A methionine in a loop of vacuolar protein-sorting-associated protein 36 marked the target site, where side chains from two helices of an 87-residue minibinder gathered around it. All structures and outcomes described here were predicted by computation, not measured.

Target sequence: MGIANPVTRETHGSGASYHKELAKELGTFLQKIISGEGGMMALTDVYCRFNRARGMELVSPEDLINAANMFSAVNIPLRLRSFDSGVLVIQVLSHNDEEVIRTTRQMLDEKSSLTAEELAHLAKVSVMLARERLLVTEQAGKACRDDSVEGLRFYPNFLVERTD

Starting binder: SEELKEILKKFVDAVENGGSDDAFEKLIDELKDYVENNPEEFAEEIEELYKILKELAENIENEEKREMVLDMLIFLLYGYYKYKKSQ

A model of the two together, with the target as the first chain:
């Protein structure tokens, strides 16, 4: 089922008014699905899925980014963020980095070690997002990597995790 | 461009004559190859290309074929955005 009355420049003009209304539409759409995506979705995935739901009234990537930057202005509990790799994601405000780290460490504890591909399967996220979650968890001292000829694997960090 | 015009003519013919799903997939592949091999010409032609493909999608009765054209439009807009960012 698509979006019945998509926001367009023809119905709402251009500029901040358009992007604010688009942000409301985007927010309503994402709140329905983002929890099933682990509280975080890559912007490219959001772009594709949102446009498929809109059909003939496609949104440019620039307009999507502008709308996502207005979530706080229209009281939508989502935010656009960038990982160090340059990957853009939209995530729920309540699912902060501490929650991402905690759940990722929990999965590492349960499986003893994970690659990005294995985490992607377990968490039902893209491999790209799984890699970013593992990197954030490592940066927090909760995971450590083994980068061998067999590939990159992450393990729970059992040492003093708050050491700089 | 003449190559782009030929690809678009094939799309129009496929819509008018009820082309198969395989024919549409081949045409999508041809357009993707054109865009990948001609990024500067694609960037100059994107507005006209978008307009033509959007009108074509509006006239397709078969929902699956319409969605394939819409997916192509989604792909083209993102490709153009990435091209612009690389400049």
């Amino acid at each position: 089922m698509g979006i019945a009355n998509p926001v367009t420049r023809e119905t709402h003009g251009s500029g901040a008014s358009y992007h604010k209304e688009l942000a409301k539409e985007l927010g309503t759409f994402l709140q329905k699905i983002i929890s099933g995506e682990g509280g975080m979705m890559a912007l490219t995935d959001v772009y594709c899925r949102f446009n498929r739901a809109r059909g003939m009234e496609l949104v440019s990537p620039e307009d999507l980014i502008n709308a996502a930057n207005m979530f706080s202005a229209v009281n939508i509990p989502l935010r656009l963020r960038s990982f160090d790799s340059g990957v853009l994601v939209i995530q729920v405000l309540s699912h902060n980095d501490e929650e991402v780290i905690r759940t990722t460490r929990q999965m590492l504890d349960e499986k003893s070690s994970l690659t990005a591909e294995e985490l992607a399967h377990l968490a039902k996220v893209s491999v790209m997002l799984a890699r970013e979650r593992l990197l954030v968890t490592e940066q927090a001292g909760k995971a450590c990597r083994d980068d061998s000829v067999e590939g990159l694997r992450f393990y729970p960090n059992f040492l003093v995790e708050r050491t700089d | 461009s003449e190559e782009l015009k030929e690809i678009l003519k094939k799309f129009v013919d496929a819509v008018e004559n009820g082309g198969s799903d395989d024919a549409f997939e081949k045409l999508i592949d041809e357009l993707k190859d054109y865009v990948e091999n001609n990024p500067e010409e694609f960037a100059e032609e994107i507005e006209e290309l978008y307009k033509i493909l959007k009108e074509l999608a509006e006239n397709i009765e078969n929902e699956e074929k319409r969605e394939m054209v819409l997916d192509m439009l989604i792909f083209l807009l993102y490709g153009y955005y990435k091209y612009k960012k690389s400049q």

Binder helix 3 lay against that methionine, target M56, while helix 4 extended from the same loop across the neighboring target helices. Each mutant was made from, and compared with, the current lead, initially the starting binder. Residues belong to the binder unless assigned to the target.

The first mutant was L73I/I74R/Y81W. L73 had touched target L58, I74 had nestled among target Y47, C48, N51, R52 and L58, and Y81 had covered target P61, E62 and I65. Predicted affinity decreased, and no reliable binding pose emerged. Arginine may have been unwelcome beside the positive target R52, although its effect was not isolated.

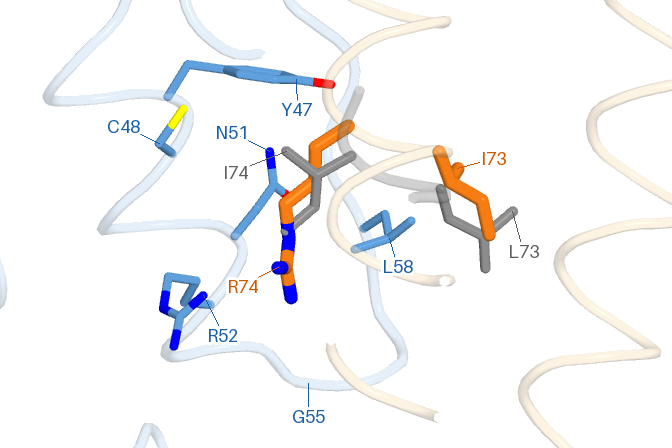
I74R and L73I, with old side chains in gray and new ones in orange, near target Y47, R52 and L58 in blue. Here and below, any dashes link polar atoms that lie close in one sampled model; the text follows the consensus of the predictions, so the two can differ.

E58L/Y81F altered a glutamate resting on target M56 and the tyrosine over target P61. This mutant came out far behind in the prediction. Its placement was uncertain, so the loss of a charge could not be weighed against the loss of a hydroxyl.

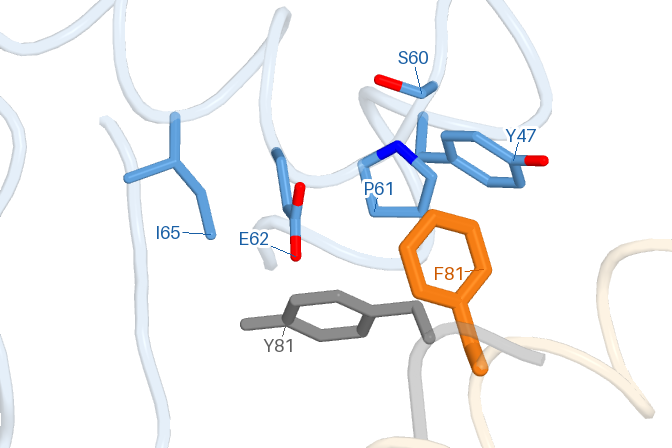
Y81F, overlaid on the lead's pose, near target P61, E62 and I65.

In K54Q/L77I/Y81F, the same phenylalanine accompanied changes to K54, which lay against target M56, and L77, which met target L58. Predicted binding was greatly reduced, with no dependable pose. Y81F had now appeared in two large losses, but never alone.

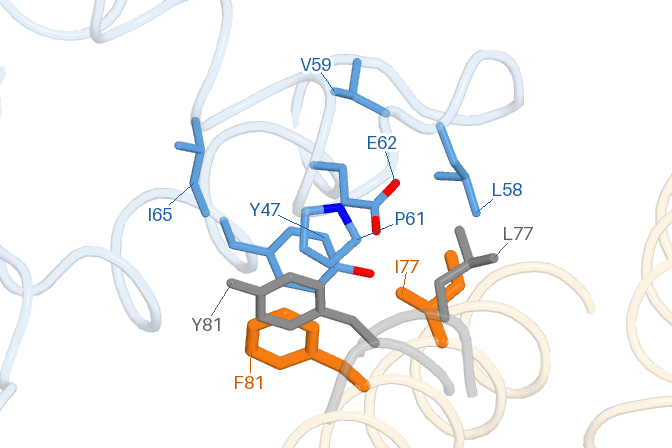
Y81F and L77I, superimposed on the lead's pose, with target L58, P61 and I65.

A57K/I74V/Y78F changed the alanine beside target M56, the central isoleucine, and a tyrosine contacting target T44, Y47 and P61. The modelled interaction got weaker, and its geometry was unresolved. Lysine could have crowded the loop, or the shorter valine could have left the center underfilled.

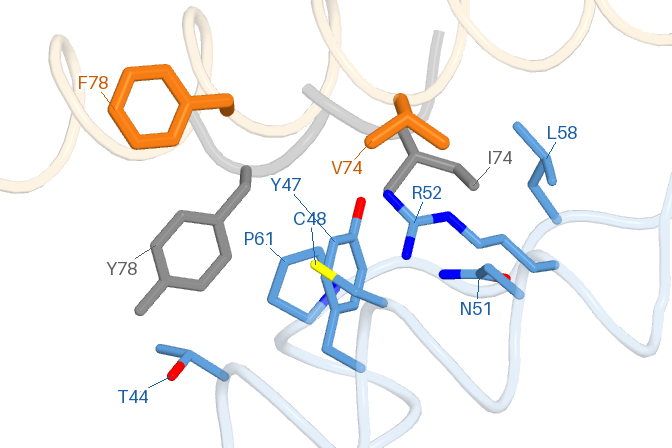
I74V and Y78F, placed in the lead's pose, beside target T44, Y47 and C48.

L70F/I74T enlarged the leucine lying on target G55 and M56 and put a polar residue where I74 met target Y47 and C48. Predicted affinity decreased sharply, leaving no trustworthy pose. All three replacements of I74 had occurred in losing mutants, which suggested a preference for isoleucine's size and nonpolar surface without proving it.

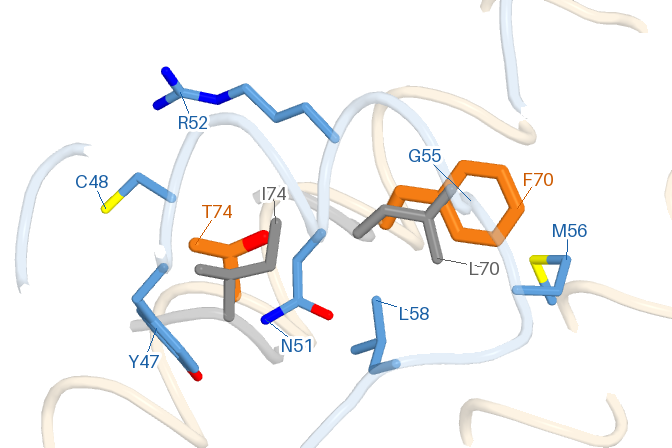
I74T and L70F, overlaid on the lead's pose, near target Y47, G55 and M56.

K54H/E58D replaced two helix 3 residues that leaned on target M56. Predicted binding was much reduced, and the new contacts could not be assigned. Lysine and glutamate can pack through the methylene groups beneath their charged tips, so the shorter replacements may have lacked reach.

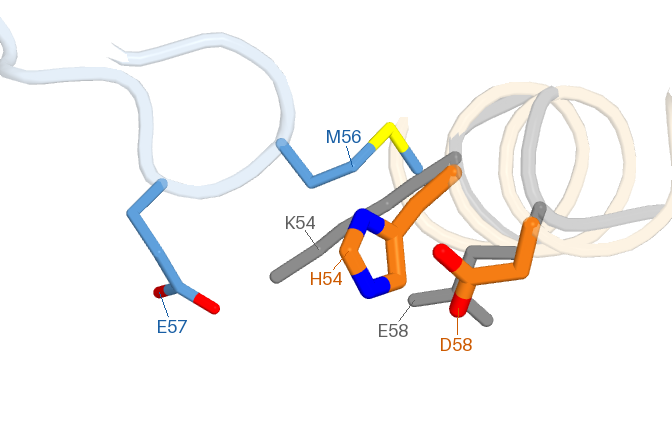
K54H and E58D, superimposed on the lead's pose, beside target M56 and E57.

M72L changed a helix 4 residue that had no consistent contact with the target. Predicted affinity increased, and this mutant became the current lead. L72 made no steady contact either, but Y78 gained a hydrogen bond to target Y47 involving the backbone. The benefit was presumably indirect, perhaps through the way helix 4 sat within the binder.

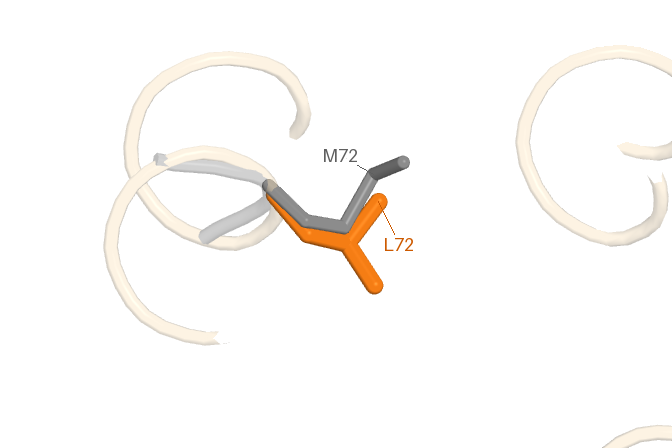
M72L, with no target residue near enough to be shown.

On the M72L background, E58R/L77F/Y78E altered residues touching target M56, L58 and Y47, respectively. The modelled interaction got far weaker, with no clear pose. Exchanging an aromatic ring for a carboxylate probably sacrificed packing, though the charge reversal at 58 or the bulk at 77 could also have contributed.

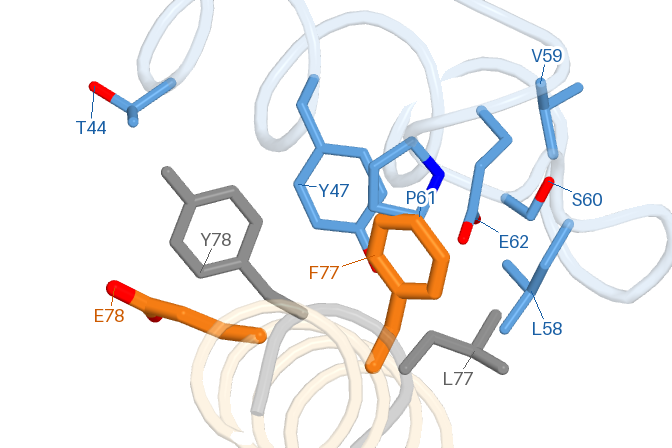
L77F and Y78E, placed in the lead's pose, near target Y47, L58 and P61.

Y50K/L70F/Y78R replaced the tyrosines against target L58 and Y47 with basic residues and enlarged the leucine on target M56. It fell far behind in the prediction and could not be placed reliably. Losing two aromatic contacts was a plausible cause, as was L70F, already present in one large loss.

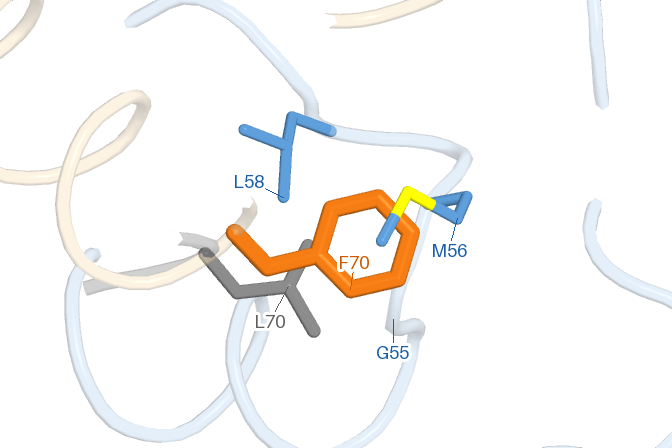
L70F, overlaid on the lead's pose, with target G55, M56 and L58.

L73I, now made alone, exchanged the leucine against target L58 for its isomer. Predicted affinity decreased steeply, and no credible pose remained. Isoleucine branches closer to the backbone and favors helices less than leucine does, so shape or helix stability seemed to matter even when size was preserved.

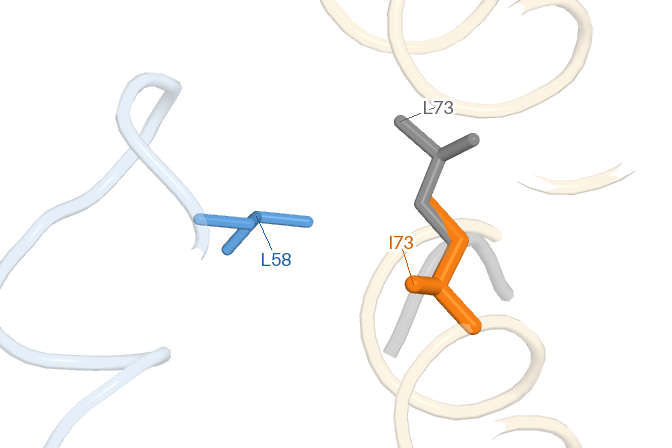
L73I beside target L58.

L70T/Y78F/Y81N spanned helix 4, changing contacts with target M56, Y47 and P61. Predicted binding was strongly reduced, and the arrangement of the complex was uncertain. The smaller, polar threonine and asparagine probably removed packing surface from both ends of the interface.

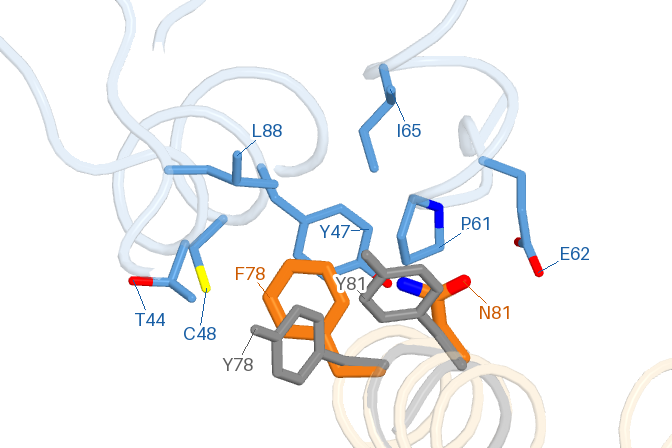
Y78F and Y81N, superimposed on the lead's pose, near target Y47, P61 and I65.

L77M/G79K/Y81W changed the leucine on target L58, a glycine without a regular target partner, and the tyrosine on target P61, E62 and I65. The mutant came out ahead in the prediction, and all three mutations joined M72L in the current lead. M77 reached target Y47, L58, V59 and S60, whereas W81 retained only target P61. Meanwhile, Y78 lost contact with target P61, and K84 lost a salt bridge to target E62. Flexible methionine may have followed the loop more closely, and replacing glycine may have steadied the helix, but the credit could not be divided.

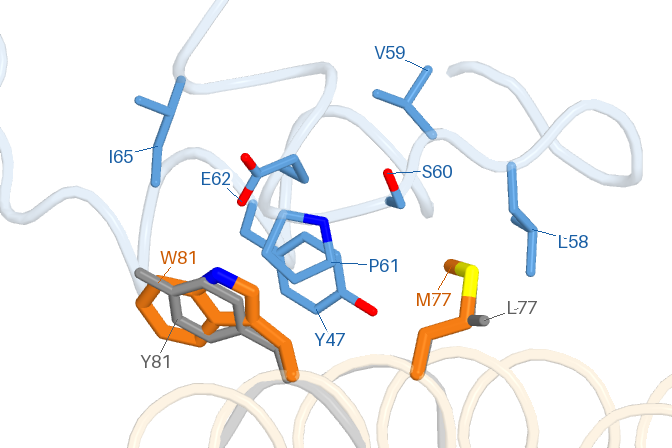
L77M and Y81W with target Y47, L58, V59, S60 and P61.

L73M replaced a leucine that by now only grazed target L58. Predicted binding was essentially unchanged, and the current lead kept L73. M73 settled against target L58 and K54 formed a salt bridge with target E57, but M77 lost target Y47. These shifts may have offset one another. Methionine, like leucine, lacks the branch near the backbone that isoleucine has, which might explain why it was tolerated.

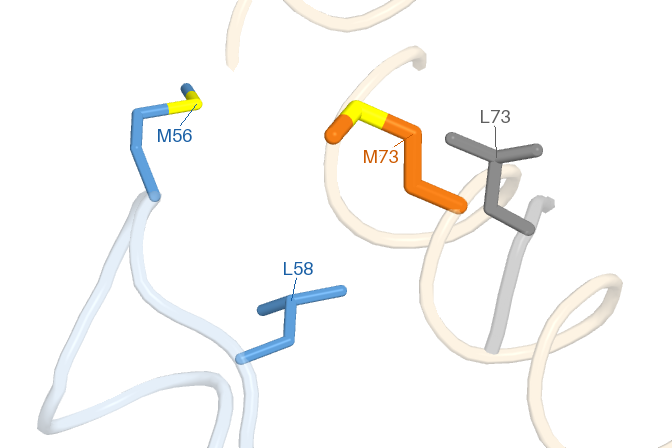
L73M near target M56 and L58.

D71A/M77F removed the aspartate that formed a salt bridge with target R52 and the methionine lying along target L58, V59 and S60. The modelled interaction got much weaker, without a convincing pose. Either the missing charge pair or a rigid ring against the loop could have been responsible.

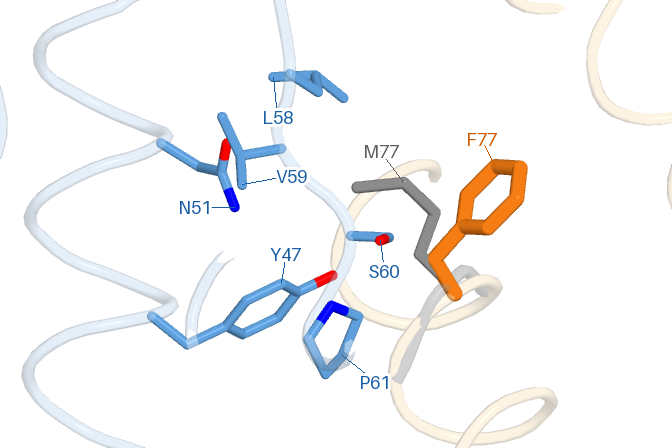
M77F, placed in the lead's pose, beside target Y47, L58, V59 and S60.

D71E/Y78T/W81K lengthened the partner of target R52 and removed the rings over target T44, Y47 and P61. Predicted affinity decreased markedly, and no contacts could be trusted. Loss of aromatic packing was a likely reason, although glutamate might also have misaligned the salt bridge.

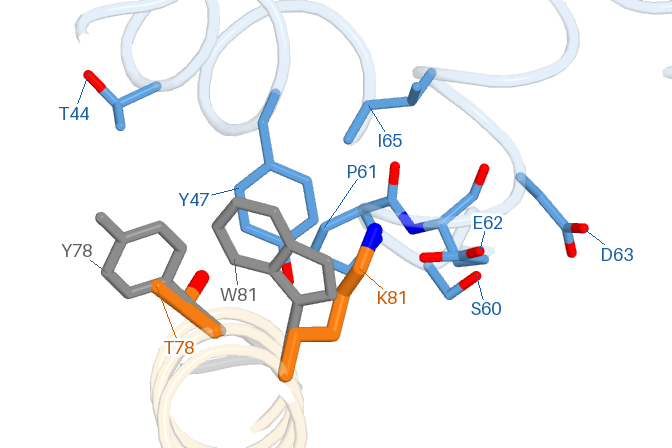
W81K and Y78T, overlaid on the lead's pose, near target T44, Y47 and P61.

E67Q/Y78W neutralized a glutamate with no persistent target contact and enlarged the tyrosine on target T44 and Y47. Predicted binding was improved, and both mutations were kept. W78 lacked the tyrosine's hydrogen bond but covered target P61 as well as T44 and Y47, while Q67 just brushed target R52. K54 gained a hydrogen bond to the backbone of target M56, whereas Y50, L70 and M77 lost contact with target L58, G55 and Y47, respectively. The broader ring plausibly helped, although neither mutation was examined alone.

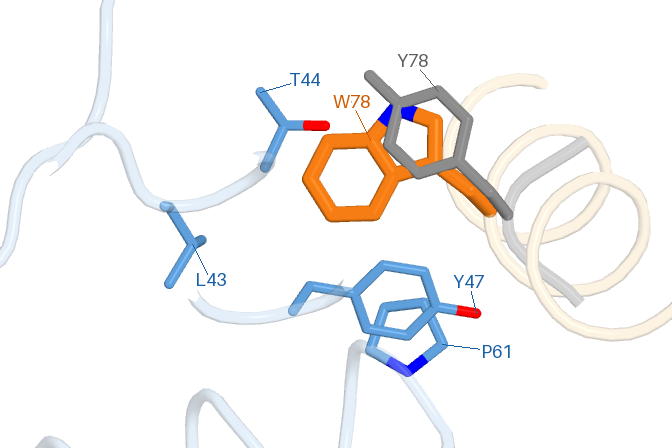
Y78W with target L43, T44, Y47 and P61.

That mutant was the best design overall. Carrying E67Q/M72L/L77M/Y78W/G79K/Y81W, it came out far ahead of the starting binder in the prediction, with a confidently modelled interface.

Final binder: SEELKEILKKFVDAVENGGSDDAFEKLIDELKDYVENNPEEFAEEIEELYKILKELAENIENEEKRQMVLDLLIFLMWKYWKYKKSQ

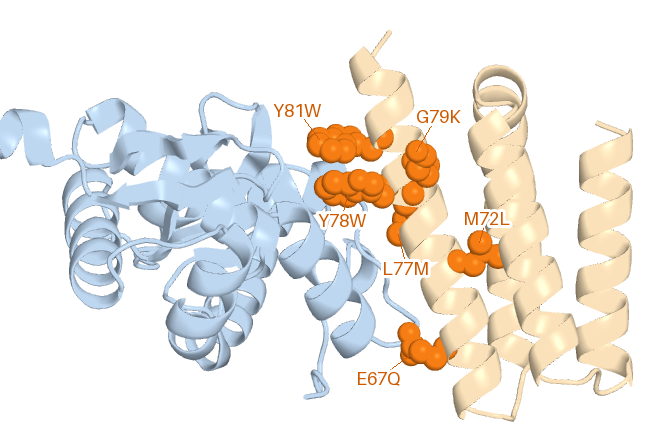
The final complex, with the target in pale blue, the binder in pale orange and side chains that differ from the start as orange spheres.

For this target, the predictions favored a largely nonpolar face on helix 4: isoleucine at 74 against target Y47 and C48, leucine or methionine at 73 beside target L58, and flexible methionine at 77 along the loop. At one end, large aromatics at 78 and 81 covered target T44, Y47, P61 and I65. At the other, D71 paired with target R52, while L70, the small A57 and the long K54 and E58 surrounded target M56. Leucine at 72 was favored despite making no steady contact.

The clearest choice to avoid was isoleucine at 73. The predictions also disfavored mutants that replaced I74 or D71, shortened K54 and E58, put phenylalanine at 70, 77, 78 or 81, or placed small polar or charged residues at 78 or 81, although those changes were seen only in combinations.